Scientist: The target is the regulator of nucleoside diphosphate kinase from Phenylobacterium, possibly one domain of it.

Target sequence, numbered sequentially: MTTDLPPIYATSEDYERLTALRDKLRPGPGARLLFDELARLQVAAPDVEPFARLGARVRYLNAQNQRIKTARLVMPKEETLHESSVTVTSPMGAALLGLQAGREFAWRDHGGSHRRVTVLEILD

Starting nanobody, numbered the same way: QVQLVESGGGLVQAGGSLKVSCAASGRTSSFFFVAWFRQAPGKEREFVSGIFRNGPASYADSVKGRFTISRDNTKNTVSLQMDSLKPEDTAVYYCAANKKTEISIGDENEVDYWGQGTQVTVSS

Predicted complex (target, then binder):
């Protein structure tokens, strides 16, 4: 079945920022996945449970190596402003964008390998 | 300190079911990750299943579809329901817990707390 993608959300402000970023992007790691994810983003209603918004600290499980990490999801310009960050233009950043805690997302990387991530917690 | 106590082990015929439970001296919800490992005679201890404090679960391939891990906050326990048991499931089952969050799941060297184990024996 091909229809079981988790819903993904953005604030209206983040949606505008992400759309502007998309319009300026060149091809690269994460750009294709980001374009795909932006096509299905929903602007969050006020009562939507927490999700991986820009600026959020996200704790996640990388299925490739079974390693848990915590990183702040950021725009590329902000990557150096935080001790641990992941940009939305990277494959992992694009995969995390908009996911709620408990959700799993899978994609194929550039080399065709299956990747999977699970969001464990949204911290702030 | 923290003490983990397993219960529910025993002897069961192949094809049968058994439930093992892990209780902690503190609340199980305070652990980031609670897992079951098992060790058969003459073999290395191996990961079986784990559950994160916000609900996601992970399973070793050998037990997927047969075992179900769950947390019961009312009883303050983490349990492993084992269905369709096979003789190769015979082992001492250990409860393991982590408070730290940046771990690789399934790595016994990163476990913060261990229980003493409970024997599960599956007869043919």
């Amino acid at each position: 079945m091909t229809t079981d993608l988790p819903p993904i959300y953005a604030t209206s402000e983040d949606y505008e920022r992400l759309t502007a970023l998309r319009d300026k992007l060149r091809p690269g790691p994460g750009a294709r996945l980001l374009f795909d994810e932006l096509a299905r983003l929903q602007v969050a209603a006020p009562d939507v449970e927490p999700f991986a918004r820009l600026g959020a600290r996200v704790r996640y499980l990388n299925a490739q190596n079974q390693r848990i990490k915590t990183a702040r999801l950021v725009m590329p310009k902000e990557e150096t402003l935080h001790e641990s960050s992941v940009t939305v233009t990277s494959p992992m950043g694009a995969a995390l964008l908009g996911l709620q805690a408990g959700r799993e997302f899978a994609w194929r990387d550039h080399g065709g390998s299956h990747r999977r991530v699970t969001v464990l917690e949204i911290l702030d | 300190q923290v003490q983990l106590v397993e219960s529910g082990g025993g002897l069961v015929q192949a094809g049968g079911s058994l439930k093992v439970s892990c209780a902690a001296s503190g609340r199980t919800s305070s652990f980031f990750f609670v897992a079951w490992f098992r060790q058969a005679p003459g073999k290395e201890r191996e990961f079986v299943s784990g559950i994160f404090r916000n609900g996601p679960a992970s399973y070793a391939d050998s037990v997927k579809g047969r075992f179900t891990i769950s947390r019961d906050n009312t009883k303050n326990t983490v349990s492993l329901q084992m269905d369709s048991l096979k003789p190769e499931d015979t082992a001492v089952y250990y409860c393991a817990a982590n408070k730290k969050t940046e771990i690789s799941i399934g790595d016994e060297n990163e476990v913060d707390y261990w229980g003493q184990g409970t024997q599960v024996t599956v007869s043919s």

Colleague: Structures and outcomes here are all computed, not measured, so the effects described may not hold for real binding.

Scientist: The first candidate is F32R+S58A+I105V. In the reference, the binder's Phe32, in CDR1, lies against target Arg59 and Ile68. Ser58, in CDR2, only grazes Gln66. Ile105, in CDR3, touches Leu61 and Gln66 and pairs backbone to backbone with Gln66. What happens?

Colleague: It is expected to be a much weaker binder, so the reference stays. The predicted arrangement is too uncertain to read any new contacts. One possible reason is that Arg32 brings a positive charge towards the target's Arg59, but the three replacements can't be separated.

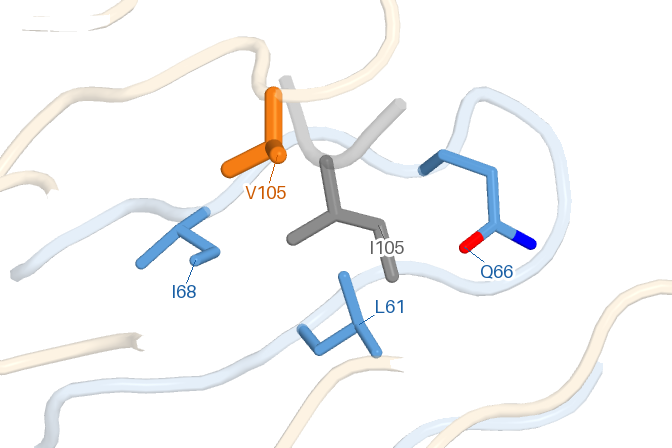
Close-up of I105V laid onto the earlier design's pose, with the old side chain gray, the new one orange and target residues Leu61, Gln66 and Ile68 blue. Dashes in these pictures mark polar contacts in a single prediction; only those that persist from model to model count as bonds in the text.

Scientist: Next, I103L+S104L+E110Y, all in CDR3. What do the old residues do?

Colleague: Ile103 touches target Ile68 and shares a backbone-to-backbone hydrogen bond with it. Ser104 hydrogen-bonds to Arg67, and Glu110 forms a salt bridge with that same arginine. The candidate is predicted to destabilize the complex strongly, and the reference is unchanged. Its new contacts can't be read with confidence. Leu104 has no polar group in its side chain to offer Arg67, which may contribute.

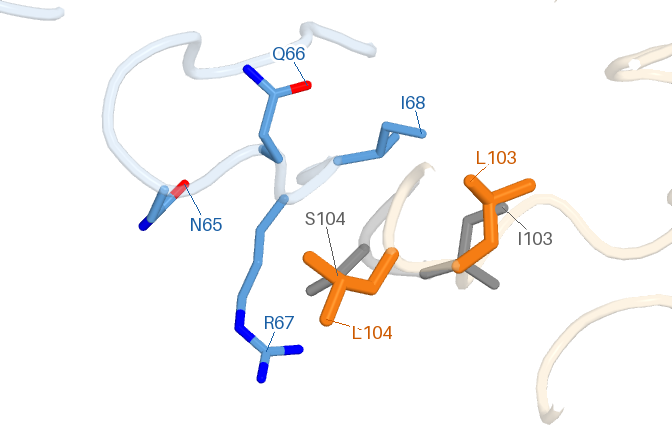
Close-up of I103L and S104L beside target residues Asn65, Gln66, Arg67 and Ile68.

Scientist: And S58L+T101I+I105L? Ser58 only brushes Gln66, Thr101 in CDR3 rests on Arg59, and Ile105 has the contacts you already know.

Colleague: Again a much weaker binder is expected, and nothing is carried forward. No dependable interface is predicted. Leu58 is larger than serine and nonpolar, perhaps a poor neighbor for the target's polar Gln66, though the other two replacements could matter as much.

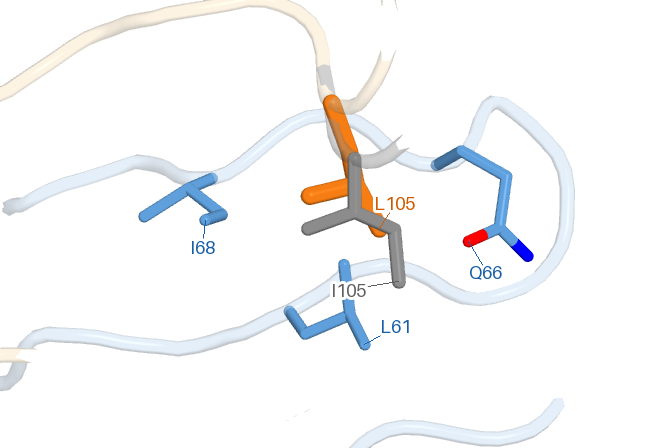
Close-up of I105L beside target residues Leu61, Gln66 and Ile68.

Scientist: Now R53K+I103W+I105Y. Arg53, in CDR2, makes a salt bridge with target Glu121 while sitting close to Arg59, which has the same charge. Ile103 and Ile105 hold Ile68 and Gln66 through their backbones.

Colleague: The complex is predicted to be greatly destabilized, so the reference stands. The new contacts are unresolved. Lys53 keeps the positive charge, so suspicion falls more on the large aromatic rings replacing two isoleucines. That is an inference, since no candidate tests them alone.

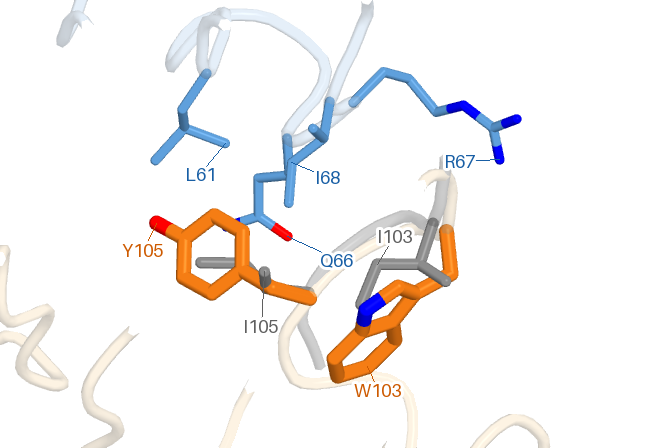
Close-up of I103W and I105Y beside target residues Leu61, Gln66, Arg67 and Ile68.

Scientist: What about R53W+E102D? Arg53 has its salt bridge with Glu121. What does Glu102 do?

Colleague: Glu102, in CDR3, hydrogen-bonds to target Arg67 through its own backbone, and its side chain hydrogen-bonds to the backbone of Thr70. This candidate is expected to bind far more weakly, and the reference remains. Where the new side chains settle is unclear. Trp53 can't supply the positive charge that faces Glu121, which is a plausible cause, while Asp102 at least stays acidic.

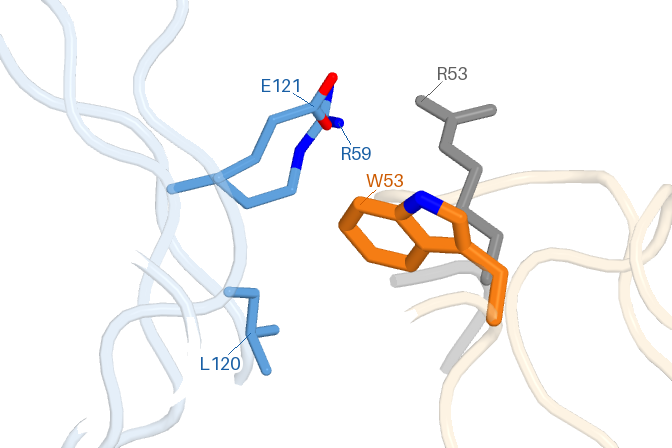
Close-up of R53W beside target residues Arg59, Leu120 and Glu121.

Scientist: E102D also appears in the next one, N54L+E102D. Asn54, in CDR2, touches target Leu120, and its side chain hydrogen-bonds to that residue's backbone.

Colleague: This one is predicted to stabilize the complex, so both replacements enter the reference. Leu54 gives up the hydrogen bond and lies against Glu121 instead. Asp102 keeps its backbone hydrogen bond to Arg67 and adds a salt bridge with it, while Pro56 gains contact with Gly102 of the target. The added charge pairing may help, but the pair of replacements can't be split. E102D did not rescue the previous candidate, so its benefit, if any, depends on what accompanies it.

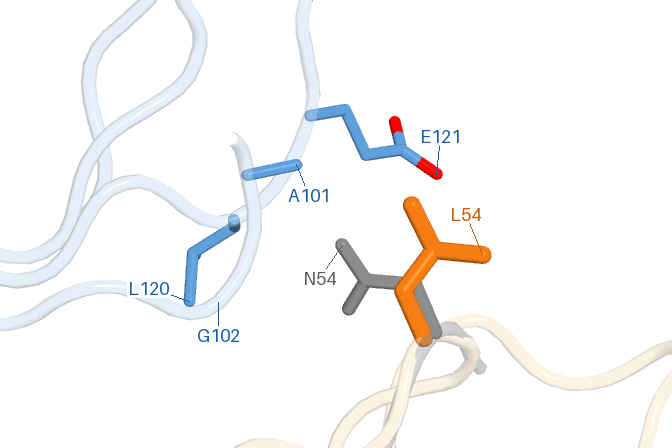
Close-up of N54L beside target residues Ala101, Gly102, Leu120 and Glu121.

Scientist: From that reference, L54V+D102N+I103R. Leu54 now touches Glu121, Asp102 is bonded to Arg67, and Ile103 still pairs with Ile68.

Colleague: The result is expected to be a much weaker binder, and the reference doesn't change. The prediction gives no reliable view of the altered residues. Asn102 has lost the negative charge that answers Arg67, a likely but unproven part of the problem.

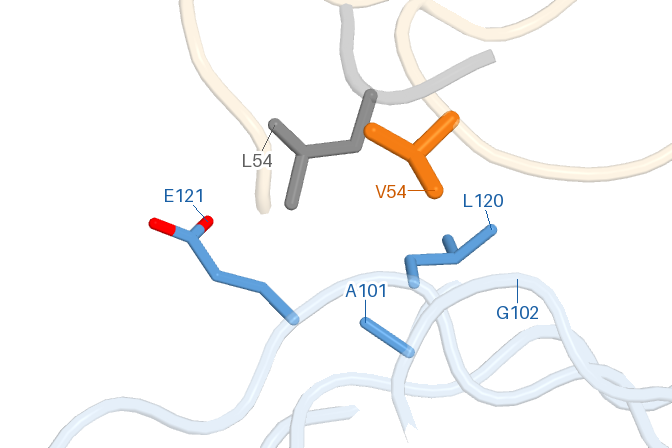
Close-up of L54V beside target residues Ala101, Gly102, Leu120 and Glu121.

Scientist: Then T101N+I103L+S104R. Thr101 rests on target Arg59, Ile103 pairs with Ile68, and Ser104 hydrogen-bonds to Arg67.

Colleague: A large destabilization is predicted, and none of the three is kept. The interface can't be placed well enough to list contacts. Arg104 would put a positive charge near the target's Arg67, and that repulsion may contribute.

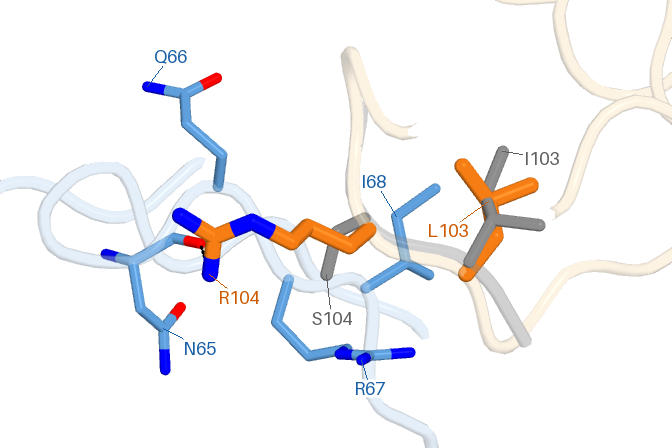
Close-up of I103L and S104R beside target residues Asn65, Gln66, Arg67 and Ile68.

Scientist: Consider F52Y+P56I+I103L. Phe52, in CDR2, covers target Leu61, Ile68 and Leu120. Pro56 touches Gly102, Thr118 and Leu120.

Colleague: This candidate is expected to be a weaker binder, though not a collapse, and the reference stays. Its contacts are readable. Tyr52 hydrogen-bonds to Arg59 and Glu121 and lies against Arg59 and Leu120, leaving Leu61 and Ile68. Ile56 loses Thr118, while Leu103 keeps both the backbone pairing and the contact with Ile68. These contacts don't settle which replacement does the harm.

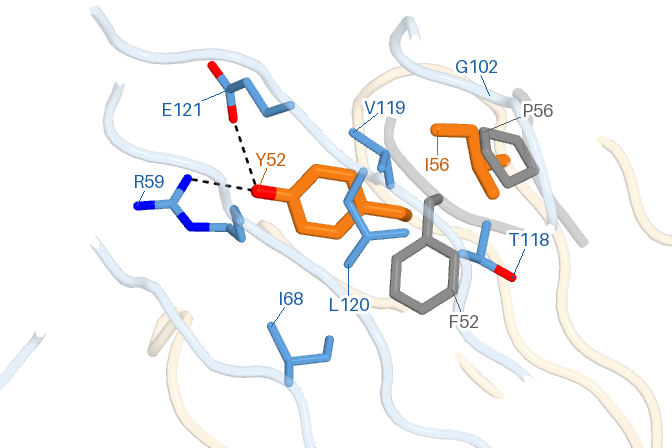
Close-up of F52Y and P56I beside target residues Arg59, Ile68, Gly102, Thr118, Val119, Leu120 and Glu121.

Scientist: F52Y returns in F52Y+T101A+G106A. Thr101 touches Arg59, and Gly106, in CDR3, has no steady contact with the target.

Colleague: Here the complex is predicted to be stabilized, and all three replacements join the reference. Tyr52 makes the same contacts as before, so F52Y is evidently tolerable in the right company. Ala101 still touches Arg59, and Ala106 just reaches Gln66. Asp102 gains a salt bridge with Arg59, contact with Lys69 and a side-chain hydrogen bond to the backbone of Thr70. In exchange, Phe32 loses its contacts with Arg59 and Ile68, and Pro56 loses Gly102. The extra polar bonds may outweigh those losses, but no single replacement can claim the gain.

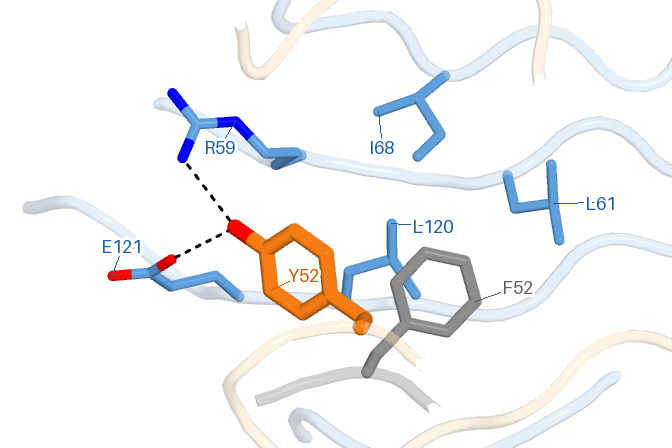
Close-up of F52Y beside target residues Arg59, Leu61, Ile68, Leu120 and Glu121.

Scientist: Now F33W+S58Y+D102E. Phe33, in CDR1, touches target Ile68, Ser58 lightly meets Leu61, and Asp102 serves Arg59, Lys69 and Thr70.

Colleague: It is expected to be a far weaker binder, so the reference holds. Nothing trustworthy can be said about the new contacts. Glu102 keeps the negative charge, so the added bulk at 33 and 58 looks the more likely trouble, without proof.

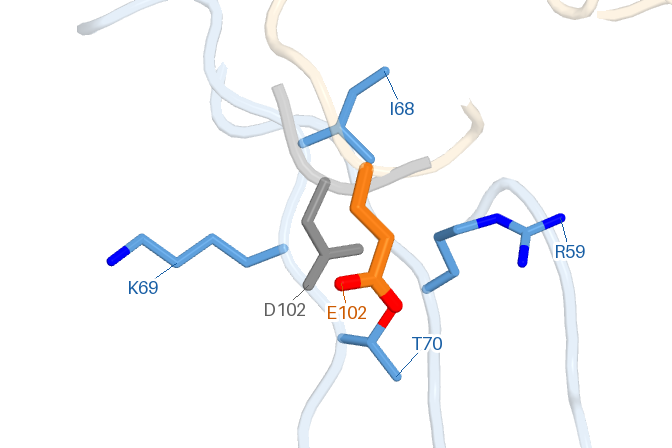
Close-up of D102E beside target residues Arg59, Ile68, Lys69 and Thr70.

Scientist: L54I+S104L+I105L comes next. Leu54 lies on Glu121, Ser104 hydrogen-bonds to Arg67, and Ile105 touches Leu61, Gln66 and Ile68 besides its backbone pairing with Gln66.

Colleague: Strong destabilization is predicted, with no change to the reference. The modelled contacts are too doubtful to describe. As in the earlier candidate with S104L, leucine leaves Arg67 without a polar side chain at 104, which may be part of the cause.

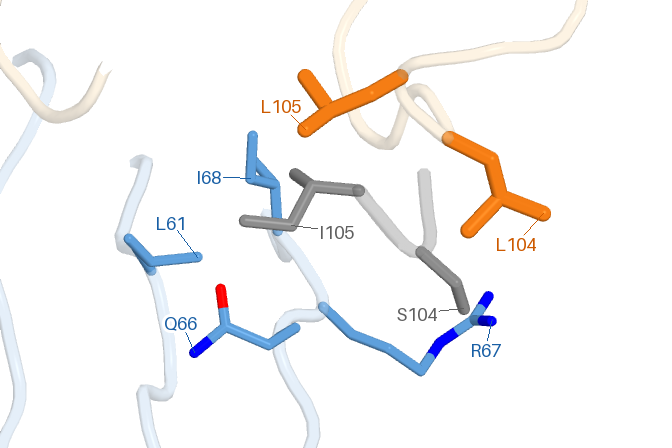
Close-up of S104L and I105L beside target residues Leu61, Gln66, Arg67 and Ile68.

Scientist: How does D102E+S104N+V111Y fare? Val111, late in CDR3, has no steady contact with the target. Asp102 and Ser104 are as you described.

Colleague: It is expected to be a stronger binder, and all three replacements are carried forward. Glu102 touches Ile68, Lys69 and Thr70 and keeps its side-chain hydrogen bonds to Thr70, but not the salt bridge with Arg59. Asn104 lies against Arg67, Ala106 now makes fuller contact with Gln66, and Ala101 lets go of Arg59. Tyr111 still meets nothing steadily. With gains and losses mixed, the contacts don't clearly explain the improvement.

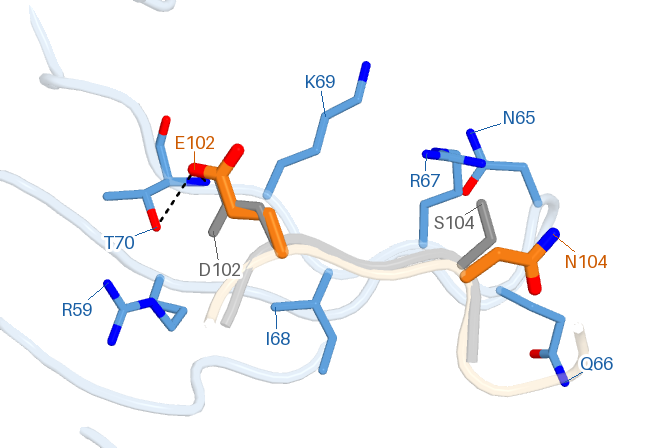
Close-up of D102E and S104N beside target residues Arg59, Asn65, Gln66, Arg67, Ile68, Lys69 and Thr70.

Scientist: Next is F32Y+S58Y+K100L. Phe32 now only skims Arg59, Ser58 has its light touch on Leu61, and Lys100, in CDR3, has no steady target contact.

Colleague: The candidate is predicted to be a much weaker binder, and the reference stays. Yet the contacts look fair. Tyr32 still skims Arg59, Tyr58 meets Leu61 more fully, Ala101 regains Arg59, and Glu110 forms a salt bridge with Arg67. Leu100 touches nothing steadily. The contacts simply don't account for the loss.

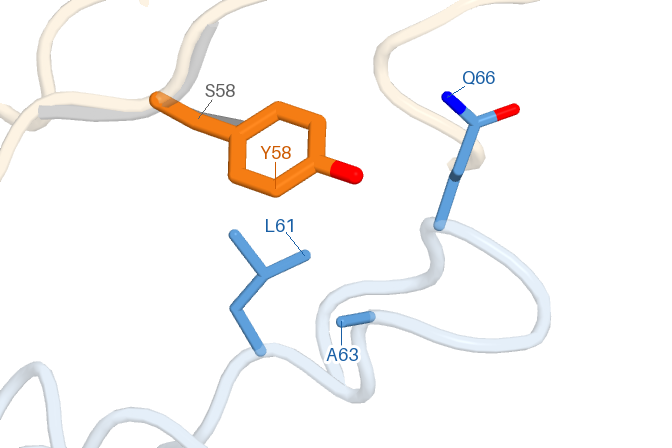
Close-up of S58Y beside target residues Leu61, Ala63 and Gln66.

Scientist: And L54G+N104Y? Leu54 rests on Glu121 and Asn104 on Arg67.

Colleague: Predicted binding is about level with the reference, which therefore stays as it is. Gly54 loses the contact with Glu121, though Tyr52 picks one up. Tyr104 both touches and hydrogen-bonds to Arg67, while Ala106 drops Gln66. The gains and losses may roughly cancel.

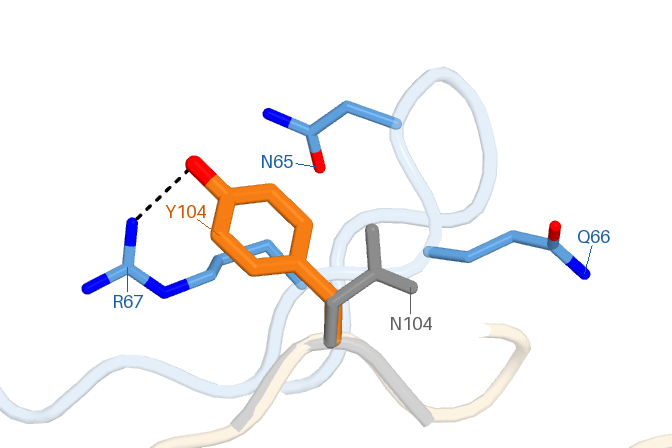
Close-up of N104Y beside target residues Asn65, Gln66 and Arg67.

Scientist: So which design stands as the best?

Colleague: The one carrying F52Y+N54L+T101A+S104N+G106A+V111Y relative to the start. Position 102 went to aspartate and came back to glutamate. It is expected to be a far stronger binder than the starting design.

Final design: QVQLVESGGGLVQAGGSLKVSCAASGRTSSFFFVAWFRQAPGKEREFVSGIYRLGPASYADSVKGRFTISRDNTKNTVSLQMDSLKPEDTAVYYCAANKKAEINIADENEYDYWGQGTQVTVSS

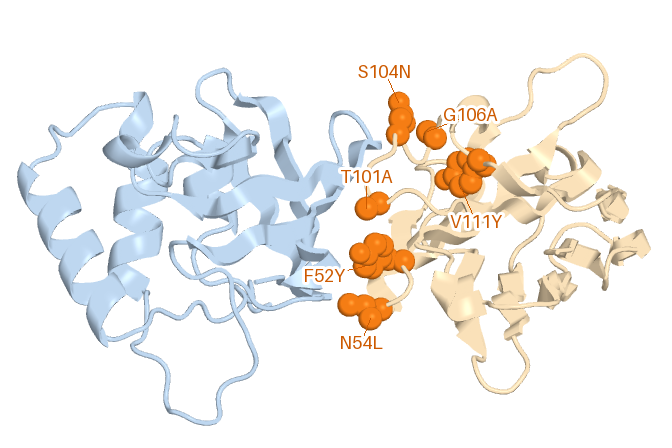
The whole final complex, with the target pale blue, the binder pale orange and the side chains that differ from the start shown as orange spheres.

Scientist: What does this target want from a binder?

Colleague: The predictions favor CDR3 running along target residues 66 to 70, with CDR2 covering Arg59, Leu120 and Glu121.

In CDR3, keep isoleucine at 103 and 105, where the backbone pairs with Ile68 and Gln66. Every candidate that changes either one falls short, even with leucine, though always alongside other replacements. Position 102 suits an acid, near Arg59, Arg67, Lys69 and Thr70. Both aspartate and glutamate appear in improved designs, while asparagine appears only in a failure. At 104, facing Arg67, uncharged polar residues do well: serine, asparagine and perhaps tyrosine. Leucine and arginine appear only in much weaker candidates. Small alanines are accepted at 101 and 106.

In CDR2, tyrosine at 52 can reach Arg59, Glu121 and Leu120. Arginine at 53 pairs with Glu121, and neither lysine nor tryptophan succeeds there in the combinations tried. Leucine at 54 works, but glycine beside Tyr104 does about as well, so that position seems less demanding. Proline at 56 is the safer choice, on the evidence of one weaker candidate. Serine at 58 is best left alone: alanine, leucine and tyrosine all come with large predicted losses, for reasons the contacts don't reveal.

In CDR1, keep Phe33 against Ile68, and avoid adding positive charge at 32, near Arg59. Since most replacements were tested in groups, these are leanings to test singly, not settled rules.